# Nanobody substitutions against a DUF6262 family protein

The target is a DUF6262 family protein from Lachnospiraceae, possibly a single domain of it.

Target sequence: MMSKNISGLIKRNADLSAEKELNVKKALEKLKKSKKAFSVSEVCREAGVSRQYLHKHPDLLELVYKVSNTSSRSGKRNKDSMETHISILKATIREKDREIERLKRQHESNESYKEKYELAQAKIKELEMQLEEAYSLNLPTSL

Starting nanobody, numbered sequentially along the chain: QVQLQESGGGLVQPGGSLRLSCAASGTIIEIYNFGWYRQAPGKERELVASIRSNGKINYAESVEGRFTISRDNVKNTLYLQMNSLKPEDTAMYYCRDNDRNSWGQGTQVTVSS

Computed backbone of the complex, before any changes:
Amino acid sequence: MMSKNISGLIKRNADLSAEKELNVKKALEKLKKSKKAFSVSEVCREAGVSRQYLHKHPDLLELVYKVSNTSSRSGKRNKDSMETHISILKATIREKDREIERLKRQHESNESYKEKYELAQAKIKELEMQLEEAYSLNLPTSL
Amino acid sequence: QVQLQESGGGLVQPGGSLRLSCAASGTIIEIYNFGWYRQAPGKERELVASIRSNGKINYAESVEGRFTISRDNVKNTLYLQMNSLKPEDTAMYYCRDNDRNSWGQGTQVTVSS
Repeated sequence: MMSKNISGLIKRNADLSAEKELNVKKALEKLKKSKKAFSVSEVCREAGVSRQYLHKHPDLLELVYKVSNTSSRSGKRNKDSMETHISILKATIREKDREIERLKRQHESNESYKEKYELAQAKIKELEMQLEEAYSLNLPTSL
Repeated sequence: QVQLQESGGGLVQPGGSLRLSCAASGTIIEIYNFGWYRQAPGKERELVASIRSNGKINYAESVEGRFTISRDNVKNTLYLQMNSLKPEDTAMYYCRDNDRNSWGQGTQVTVSS
């Protein structure tokens, strides 16, 4: 009962999030066709989404910056937008670097556990052979 | 209206190469997610390669290393470079706007000796 209701809520939330992403893309398409400089705020207004939504979706925010940087020959907002984009990219690089270091440490730990696992498997096989030998010594050889 | 026009299919010998093109209008290759799909006779349509708006690419296991998806955002055109073609690659190939669920008409690729 509860799992059925949770499944329906998860699907509805996924559909709503997909709708917002599509609306951002449609806004980008419209603003790109105008060939005027536009900002993240204008994309949010056109798409009907909050700035917070875009910041929680970094791939979509990256698309917004990429399209806005290629859509205008006028540079009036490009300096501030570029500085913001650089700041976000620097933060993303720092996050990625931390994640890479975490994954490297986890990989090194997993390789140590792989060796321990192989040693444990060899010991299990040894004990299984000893157990089988013990059963052979204790079982009648005839039918 | 999204309109997708595939071209570049044909008959080729095993080991040969073809380059498929998908000219898009009513949509923008840079902004929306796109993919190449194929349907062999008697089989379901399957994903061959996809490219997301952020540039992330995925390939079906059966074509990885042989096929290359790419795009030209200026020409608004999607490409599929197919190398080392096998008879198993024989199919109708379709371009799709995956965000708007719009399909092209397809281009036939036939690999036979």

All structures and effects on binding are computed estimates, and none has been tested experimentally.

## Thr27Ile + Tyr32Ser + Asn33Thr

As a result of Thr27Ile + Tyr32Ser + Asn33Thr, much predicted affinity is lost. In the starting CDR1, Thr27 grazes target Glu29, Tyr32 lies against target Lys25 and Glu29 and hydrogen-bonds to the latter, and Asn33 hydrogen-bonds to target Lys25. The variant has no reliable modeled pose. Losing the ring and the amide plausibly matters, but their effects cannot be separated. The starting design remains the baseline.

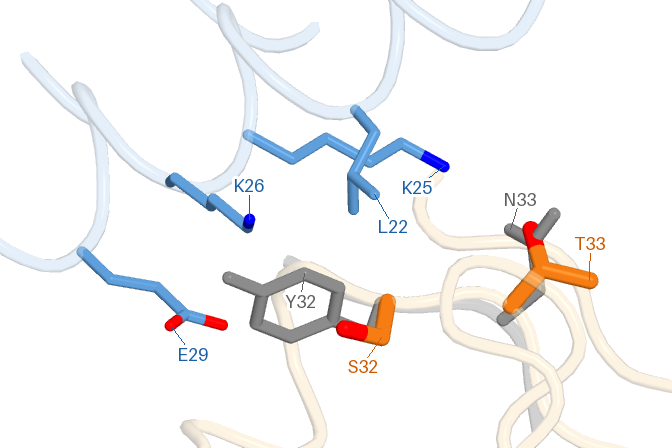
Tyr32Ser and Asn33Thr near target Lys25 and Glu29, with old side chains in gray, new ones in orange and target residues in blue. Only one of the repeated predictions is pictured each time, with dashes for its possible hydrogen bonds; the description keeps to bonds found in a majority of the models.

## Asn54Ser + Lys56Arg + Arg100Lys

Following Asn54Ser + Lys56Arg + Arg100Lys, the target is predicted to be bound better than by the baseline. In CDR2, Asn54's hydrogen bond and Lys56's marginal contact with target Asp59 disappear, and neither replacement finds a lasting partner. In CDR3, Lys100 keeps the salt bridge that arginine made with target Glu29. Binder Tyr32 gains a hydrogen bond to the backbone of target Lys25. No single substitution can be credited, and all three enter the baseline.

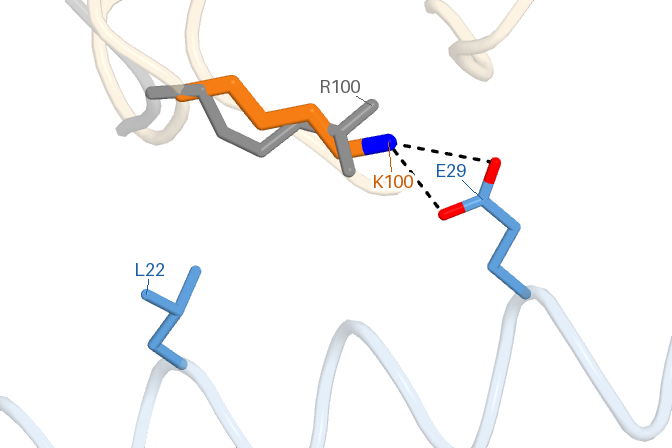
Arg100Lys with target Leu22 and Glu29.

## Tyr32Phe

Tyr32Phe is computed to be favorable for binding. The tyrosine rests on target Leu22, Lys25 and Glu29, with hydrogen bonds to Glu29 and to the backbone of Lys25 and Lys26. Phenylalanine gives up those bonds and packs against target Lys25, Lys26 and Glu29. These charged residues have nonpolar stems that can support a ring, and the hydroxyl may cost more to strip of water than its bonds repay. Phe32 is carried forward.

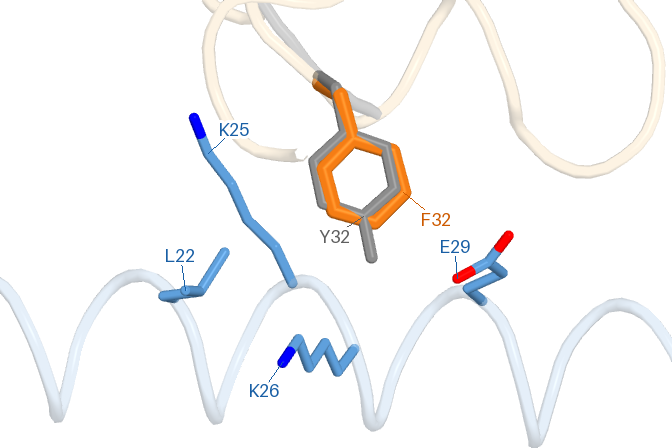
Tyr32Phe with target Leu22, Lys25, Lys26 and Glu29.

## Thr27Arg + Glu30Tyr + Arg56Tyr

For the Thr27Arg + Glu30Tyr + Arg56Tyr variant, predicted affinity declines. Binder Glu30 forms a salt bridge with target Lys32 and packs on target Val67, whereas Tyr30 only brushes that area. Position 56 stays unengaged. The pose shifts: Arg27 pairs with target Glu29, binder Lys100 loses its own bridge to that residue, and binder Gly26 and Ile28 reach target Lys33. The new contacts apparently fail to replace the old ones, and the baseline stands.

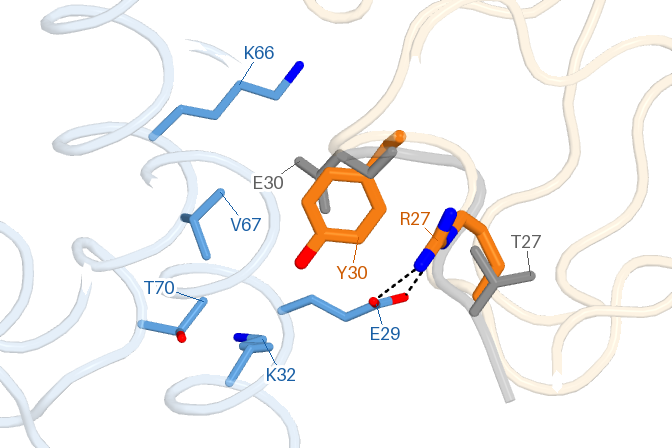
Glu30Tyr and Thr27Arg with target Glu29, Lys32, Lys66, Val67 and Thr70.

## Ser53Asp

As a result of Ser53Asp, modeled affinity drops sharply. Ser53 in CDR2 sits against target Leu63. Aspartate keeps that contact and adds a salt bridge to target Lys25 and a backbone hydrogen bond with target Lys66, but it also approaches the like-charged target Glu21. Binder Asn33 loses its hydrogen bond to target Lys25, and binder Asp99 leaves target Leu22. Repulsion and competition for the lysine may outweigh the new bonds. Ser53 stays.

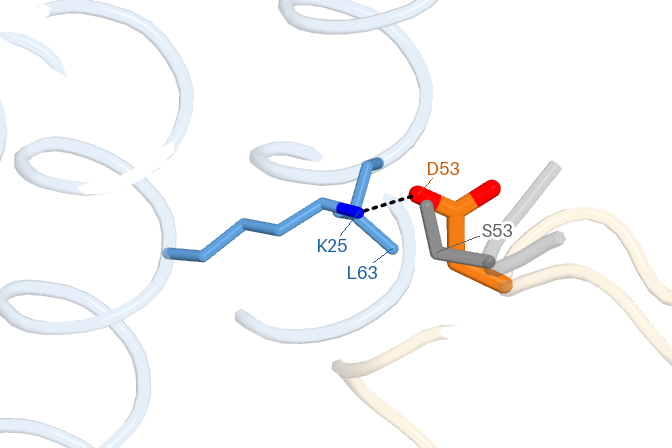
Ser53Asp with target Lys25 and Leu63.

## Ile31Leu

Following Ile31Leu, the target is expected to be bound less well than by the baseline. Ile31 in CDR1 spans two target helices, touching Lys25, Leu28, Glu29 and Val67. Leucine keeps Leu28 and Glu29 but trades the other two for Leu63. Binder Glu30 gains a salt bridge to target Lys66 and binder Phe32 reaches target Leu22, without making up the difference. Since the two side chains are isomers, isoleucine's branching probably fits this patch better, and it is retained.

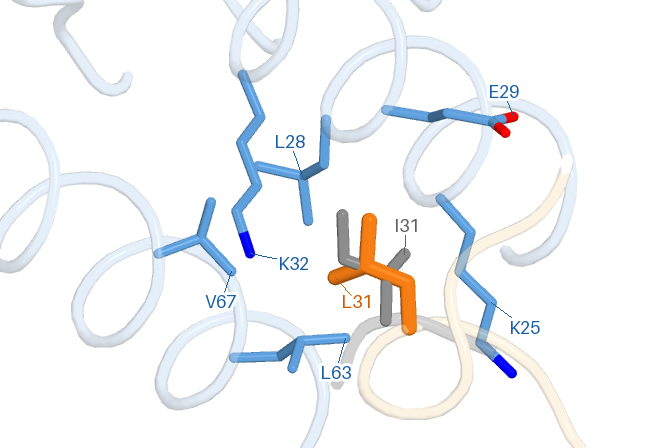
Ile31Leu with target Lys25, Leu28, Glu29, Leu63 and Val67.

## Phe32Met

Phe32Met is strongly unfavorable for predicted binding. Methionine still touches target Lys25 and Glu29 but misses Lys26. Binder Ile28 gains a backbone hydrogen bond to target Glu29, while binder Asp99 loses contact with target Leu22. Hydrophobicity alone seems insufficient here, as a flexible chain lacks the broad, rigid face of a ring. The baseline keeps Phe32.

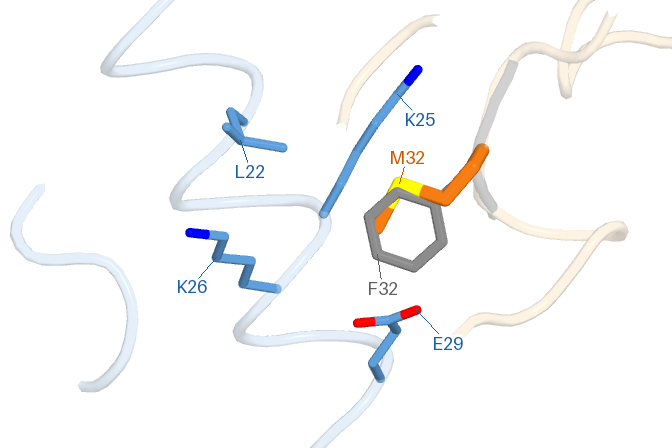
Phe32Met with target Leu22, Lys25, Lys26 and Glu29.

## Phe32Thr

For the Phe32Thr variant, computed affinity falls steeply. No dependable pose emerges, so the new contacts are unknown. A short, polar threonine is unlikely to cover target Lys25, Lys26 and Glu29 as phenylalanine does, which again suggests that the ring helps anchor the nanobody. The substitution is dropped.

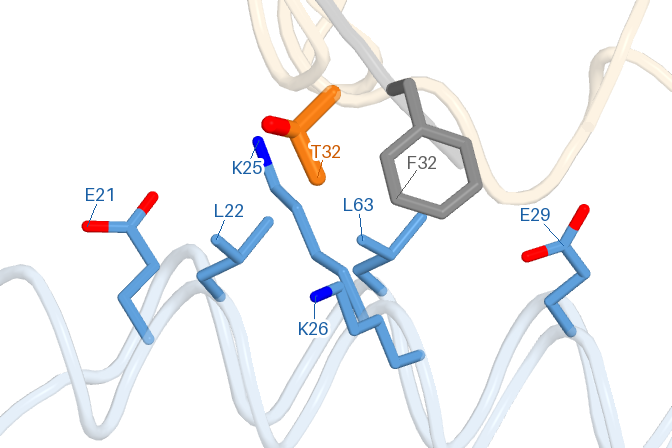
Phe32Thr, with the variant laid onto the baseline pose, near target Leu22, Lys25, Lys26 and Glu29.

## Asp99Phe

As a result of Asp99Phe, a large share of the predicted affinity is lost. Asp99 in CDR3 touches target Leu22 and forms a salt bridge with target Lys25. Phenylalanine removes the charge and adds bulk, and the complex can no longer be modeled with confidence. Either change could be responsible. Asp99 remains in the baseline.

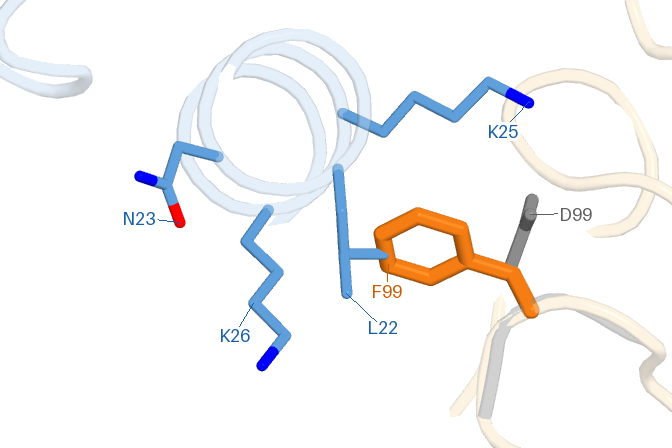
Asp99Phe, with the variant laid onto the baseline pose, near target Leu22, Asn23, Lys25 and Lys26.

## Glu30Gln + Arg56Gly + Asp99Asn

Following Glu30Gln + Arg56Gly + Asp99Asn, the target is predicted to be bound far worse than by the baseline. Gln30 still packs on target Val67, but the salt bridge to target Lys32 becomes a hydrogen bond. Asn99 keeps target Leu22 and loses the bridge to target Lys25. Position 56 makes no lasting contact either way.

Binder Ser53 gains a hydrogen bond to target Lys25, and framework Arg71 no longer sits close to the like-charged target Lys66, yet neither rescues the variant. Because the amides nearly preserve shape, lost charge is a likely cause, although glycine could also loosen CDR2. The baseline is unchanged.

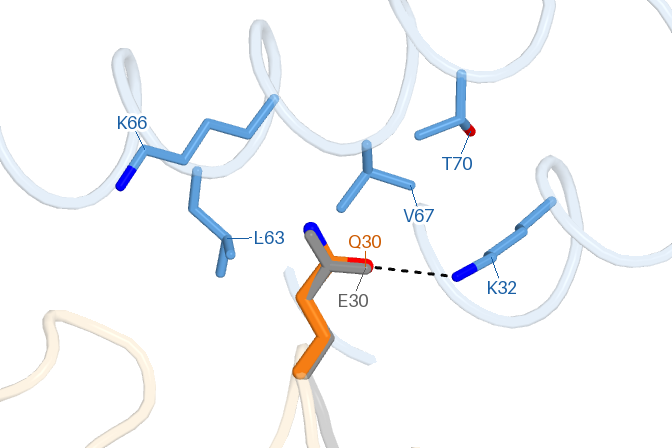
Glu30Gln with target Lys32, Lys66 and Val67.

## Ile28Asp

Ile28Asp is modeled as favorable for binding. Ile28 in CDR1 lies against target Glu29 and Lys32. Aspartate leaves Glu29, stays against Lys32 and forms a salt bridge with it, giving that lysine a second acidic partner alongside binder Glu30. The charge pairing appears to be worth more than the lost packing, which includes binder Asp99's contact with target Leu22. Asp28 joins the baseline.

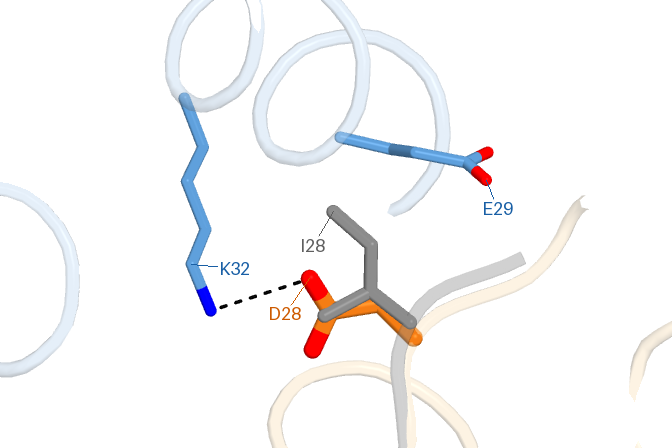
Ile28Asp with target Glu29 and Lys32.

## Asp28Ile + Phe32Tyr + Phe34Lys

For the Asp28Ile + Phe32Tyr + Phe34Lys variant, predicted affinity declines greatly. Ile28 trades the salt bridge to target Lys32 for packing on target Glu29. Tyr32 hydrogen-bonds to Glu29 and touches target Leu22 instead of Lys26, while binder Glu30 loses target Val67. Both substitutions reverse earlier gains. Position 34 has no steady target contact before or after, but it usually faces the nanobody core, where lysine could disturb the fold. None of the three is kept.

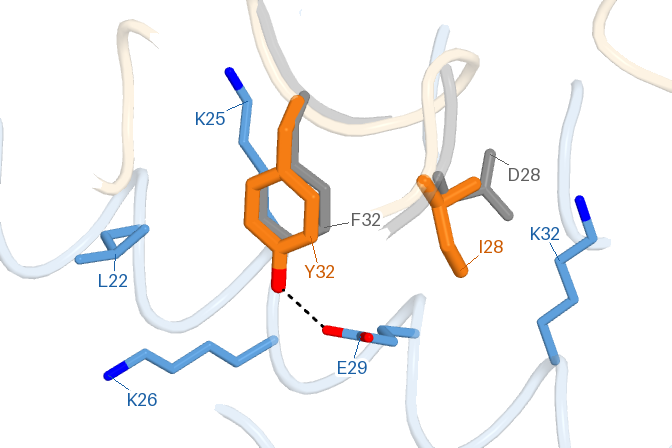
Phe32Tyr and Asp28Ile with target Leu22, Lys25, Lys26, Glu29 and Lys32.

## Thr27Tyr

As a result of Thr27Tyr, computed affinity is greatly reduced. Threonine only skims target Glu29, and tyrosine finds no lasting contact. The changes appear elsewhere: binder Glu30 loses target Val67, binder Phe32 loses target Lys26, and target Glu21 pairs with binder Arg52 but also comes near the like-charged binder Asp99. The bulky ring may reposition CDR1, though its own contacts do not explain the loss. Thr27 stays.

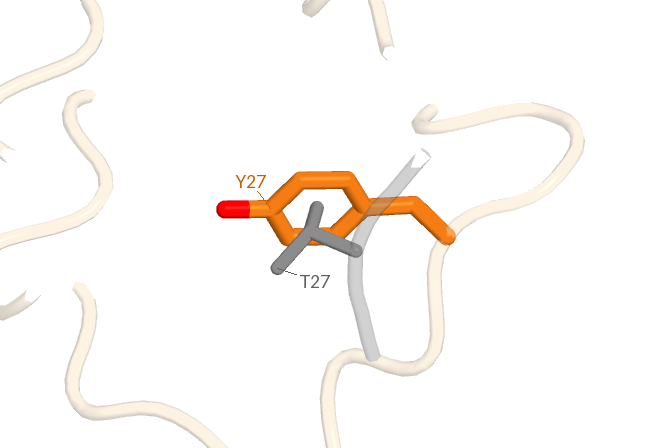
Thr27Tyr, with the old binder laid onto the new pose and no target residue close enough to draw.

## Phe32Pro + Asn33Pro + Arg52Tyr

Following Phe32Pro + Asn33Pro + Arg52Tyr, the target is expected to be bound much more weakly than by the baseline. The variant yields no trustworthy pose. It removes the Phe32 ring, the Asn33 amide that bonds to target Lys25, and the CDR2 arginine that grazes target Glu21. Adjacent prolines could also distort CDR1, so the causes remain entangled. The baseline stands.

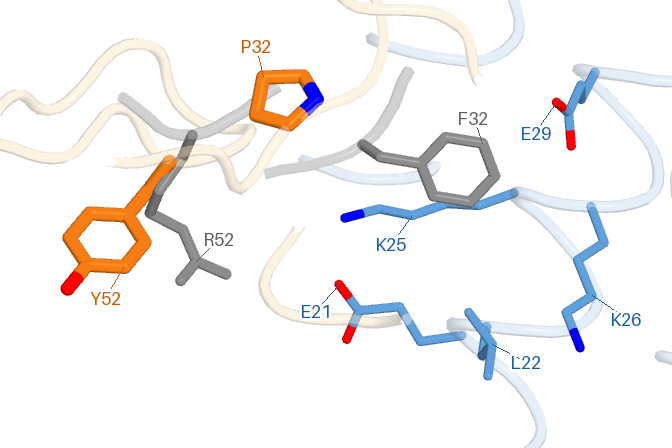
Phe32Pro and Arg52Tyr, with the variant laid onto the baseline pose, near target Glu21, Lys25, Lys26 and Glu29.

## Phe32Tyr + Asp99Ser + Lys100Arg

Phe32Tyr + Asp99Ser + Lys100Arg is strongly unfavorable for modeled binding. Tyr32 restores hydrogen bonds to target Glu29 and the backbone of target Lys25 and Lys26, and Arg100 preserves the salt bridge to Glu29. Ser99 cannot bridge to target Lys25 and hardly reaches it, although binder Ser53 gains a hydrogen bond there. The result fits the earlier preferences for Phe32 and Asp99 without isolating either. The baseline is retained.

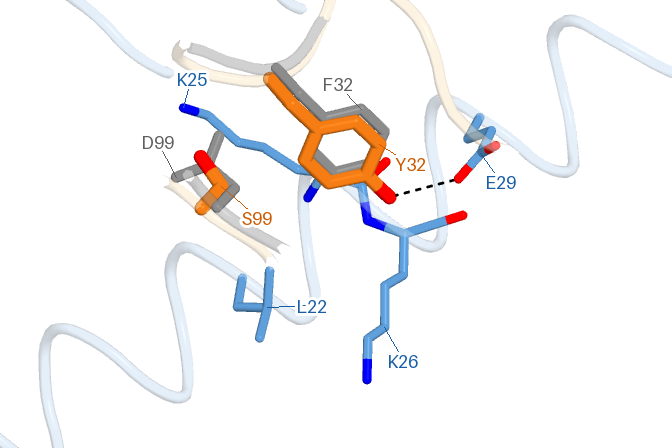
Phe32Tyr and Asp99Ser with target Leu22, Lys25, Lys26 and Glu29.

## The final design and what the target favors

The best design carries Ile28Asp + Tyr32Phe + Asn54Ser + Lys56Arg + Arg100Lys. It is predicted to bind far better than the starting nanobody, with a confidently modeled interface.

Final sequence: QVQLQESGGGLVQPGGSLRLSCAASGTDIEIFNFGWYRQAPGKERELVASIRSSGRINYAESVEGRFTISRDNVKNTLYLQMNSLKPEDTAMYYCRDNDKNSWGQGTQVTVSS

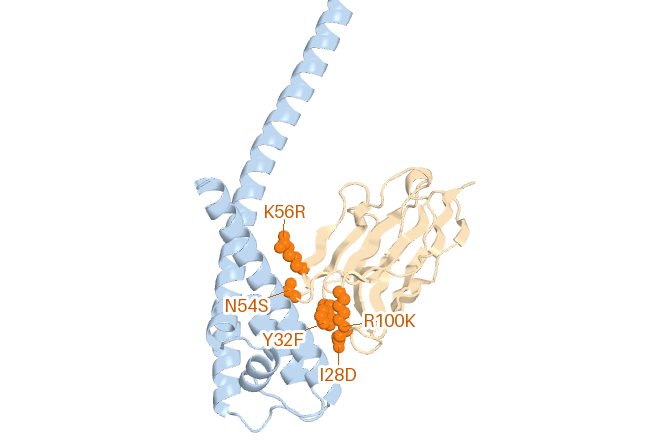
The whole final complex, with the target in pale blue, the binder in pale orange and side chains that differ from the start as orange spheres.

The predictions favor a nonpolar CDR1 center surrounded by matched charges. Binder position 31 prefers isoleucine against target Lys25, Leu28, Glu29 and Val67, and position 32 prefers phenylalanine across target Lys25, Lys26 and Glu29. Around them, binder Asp28 and Glu30 pair with target Lys32, binder Asp99 and Asn33 engage target Lys25, and binder Lys100 pairs with target Glu29. Small, neutral Ser53 suits the spot beside target Leu63. Support for Glu30, Asn33 and Lys100 comes only from contacts and combined substitutions.

The models argue against a nonaromatic residue at binder position 32, removal of the acid at 99, aspartate at 53 and tyrosine at 27. Extra hydrogen bonds and salt bridges are no guarantee of better predicted binding, especially when they displace existing partners.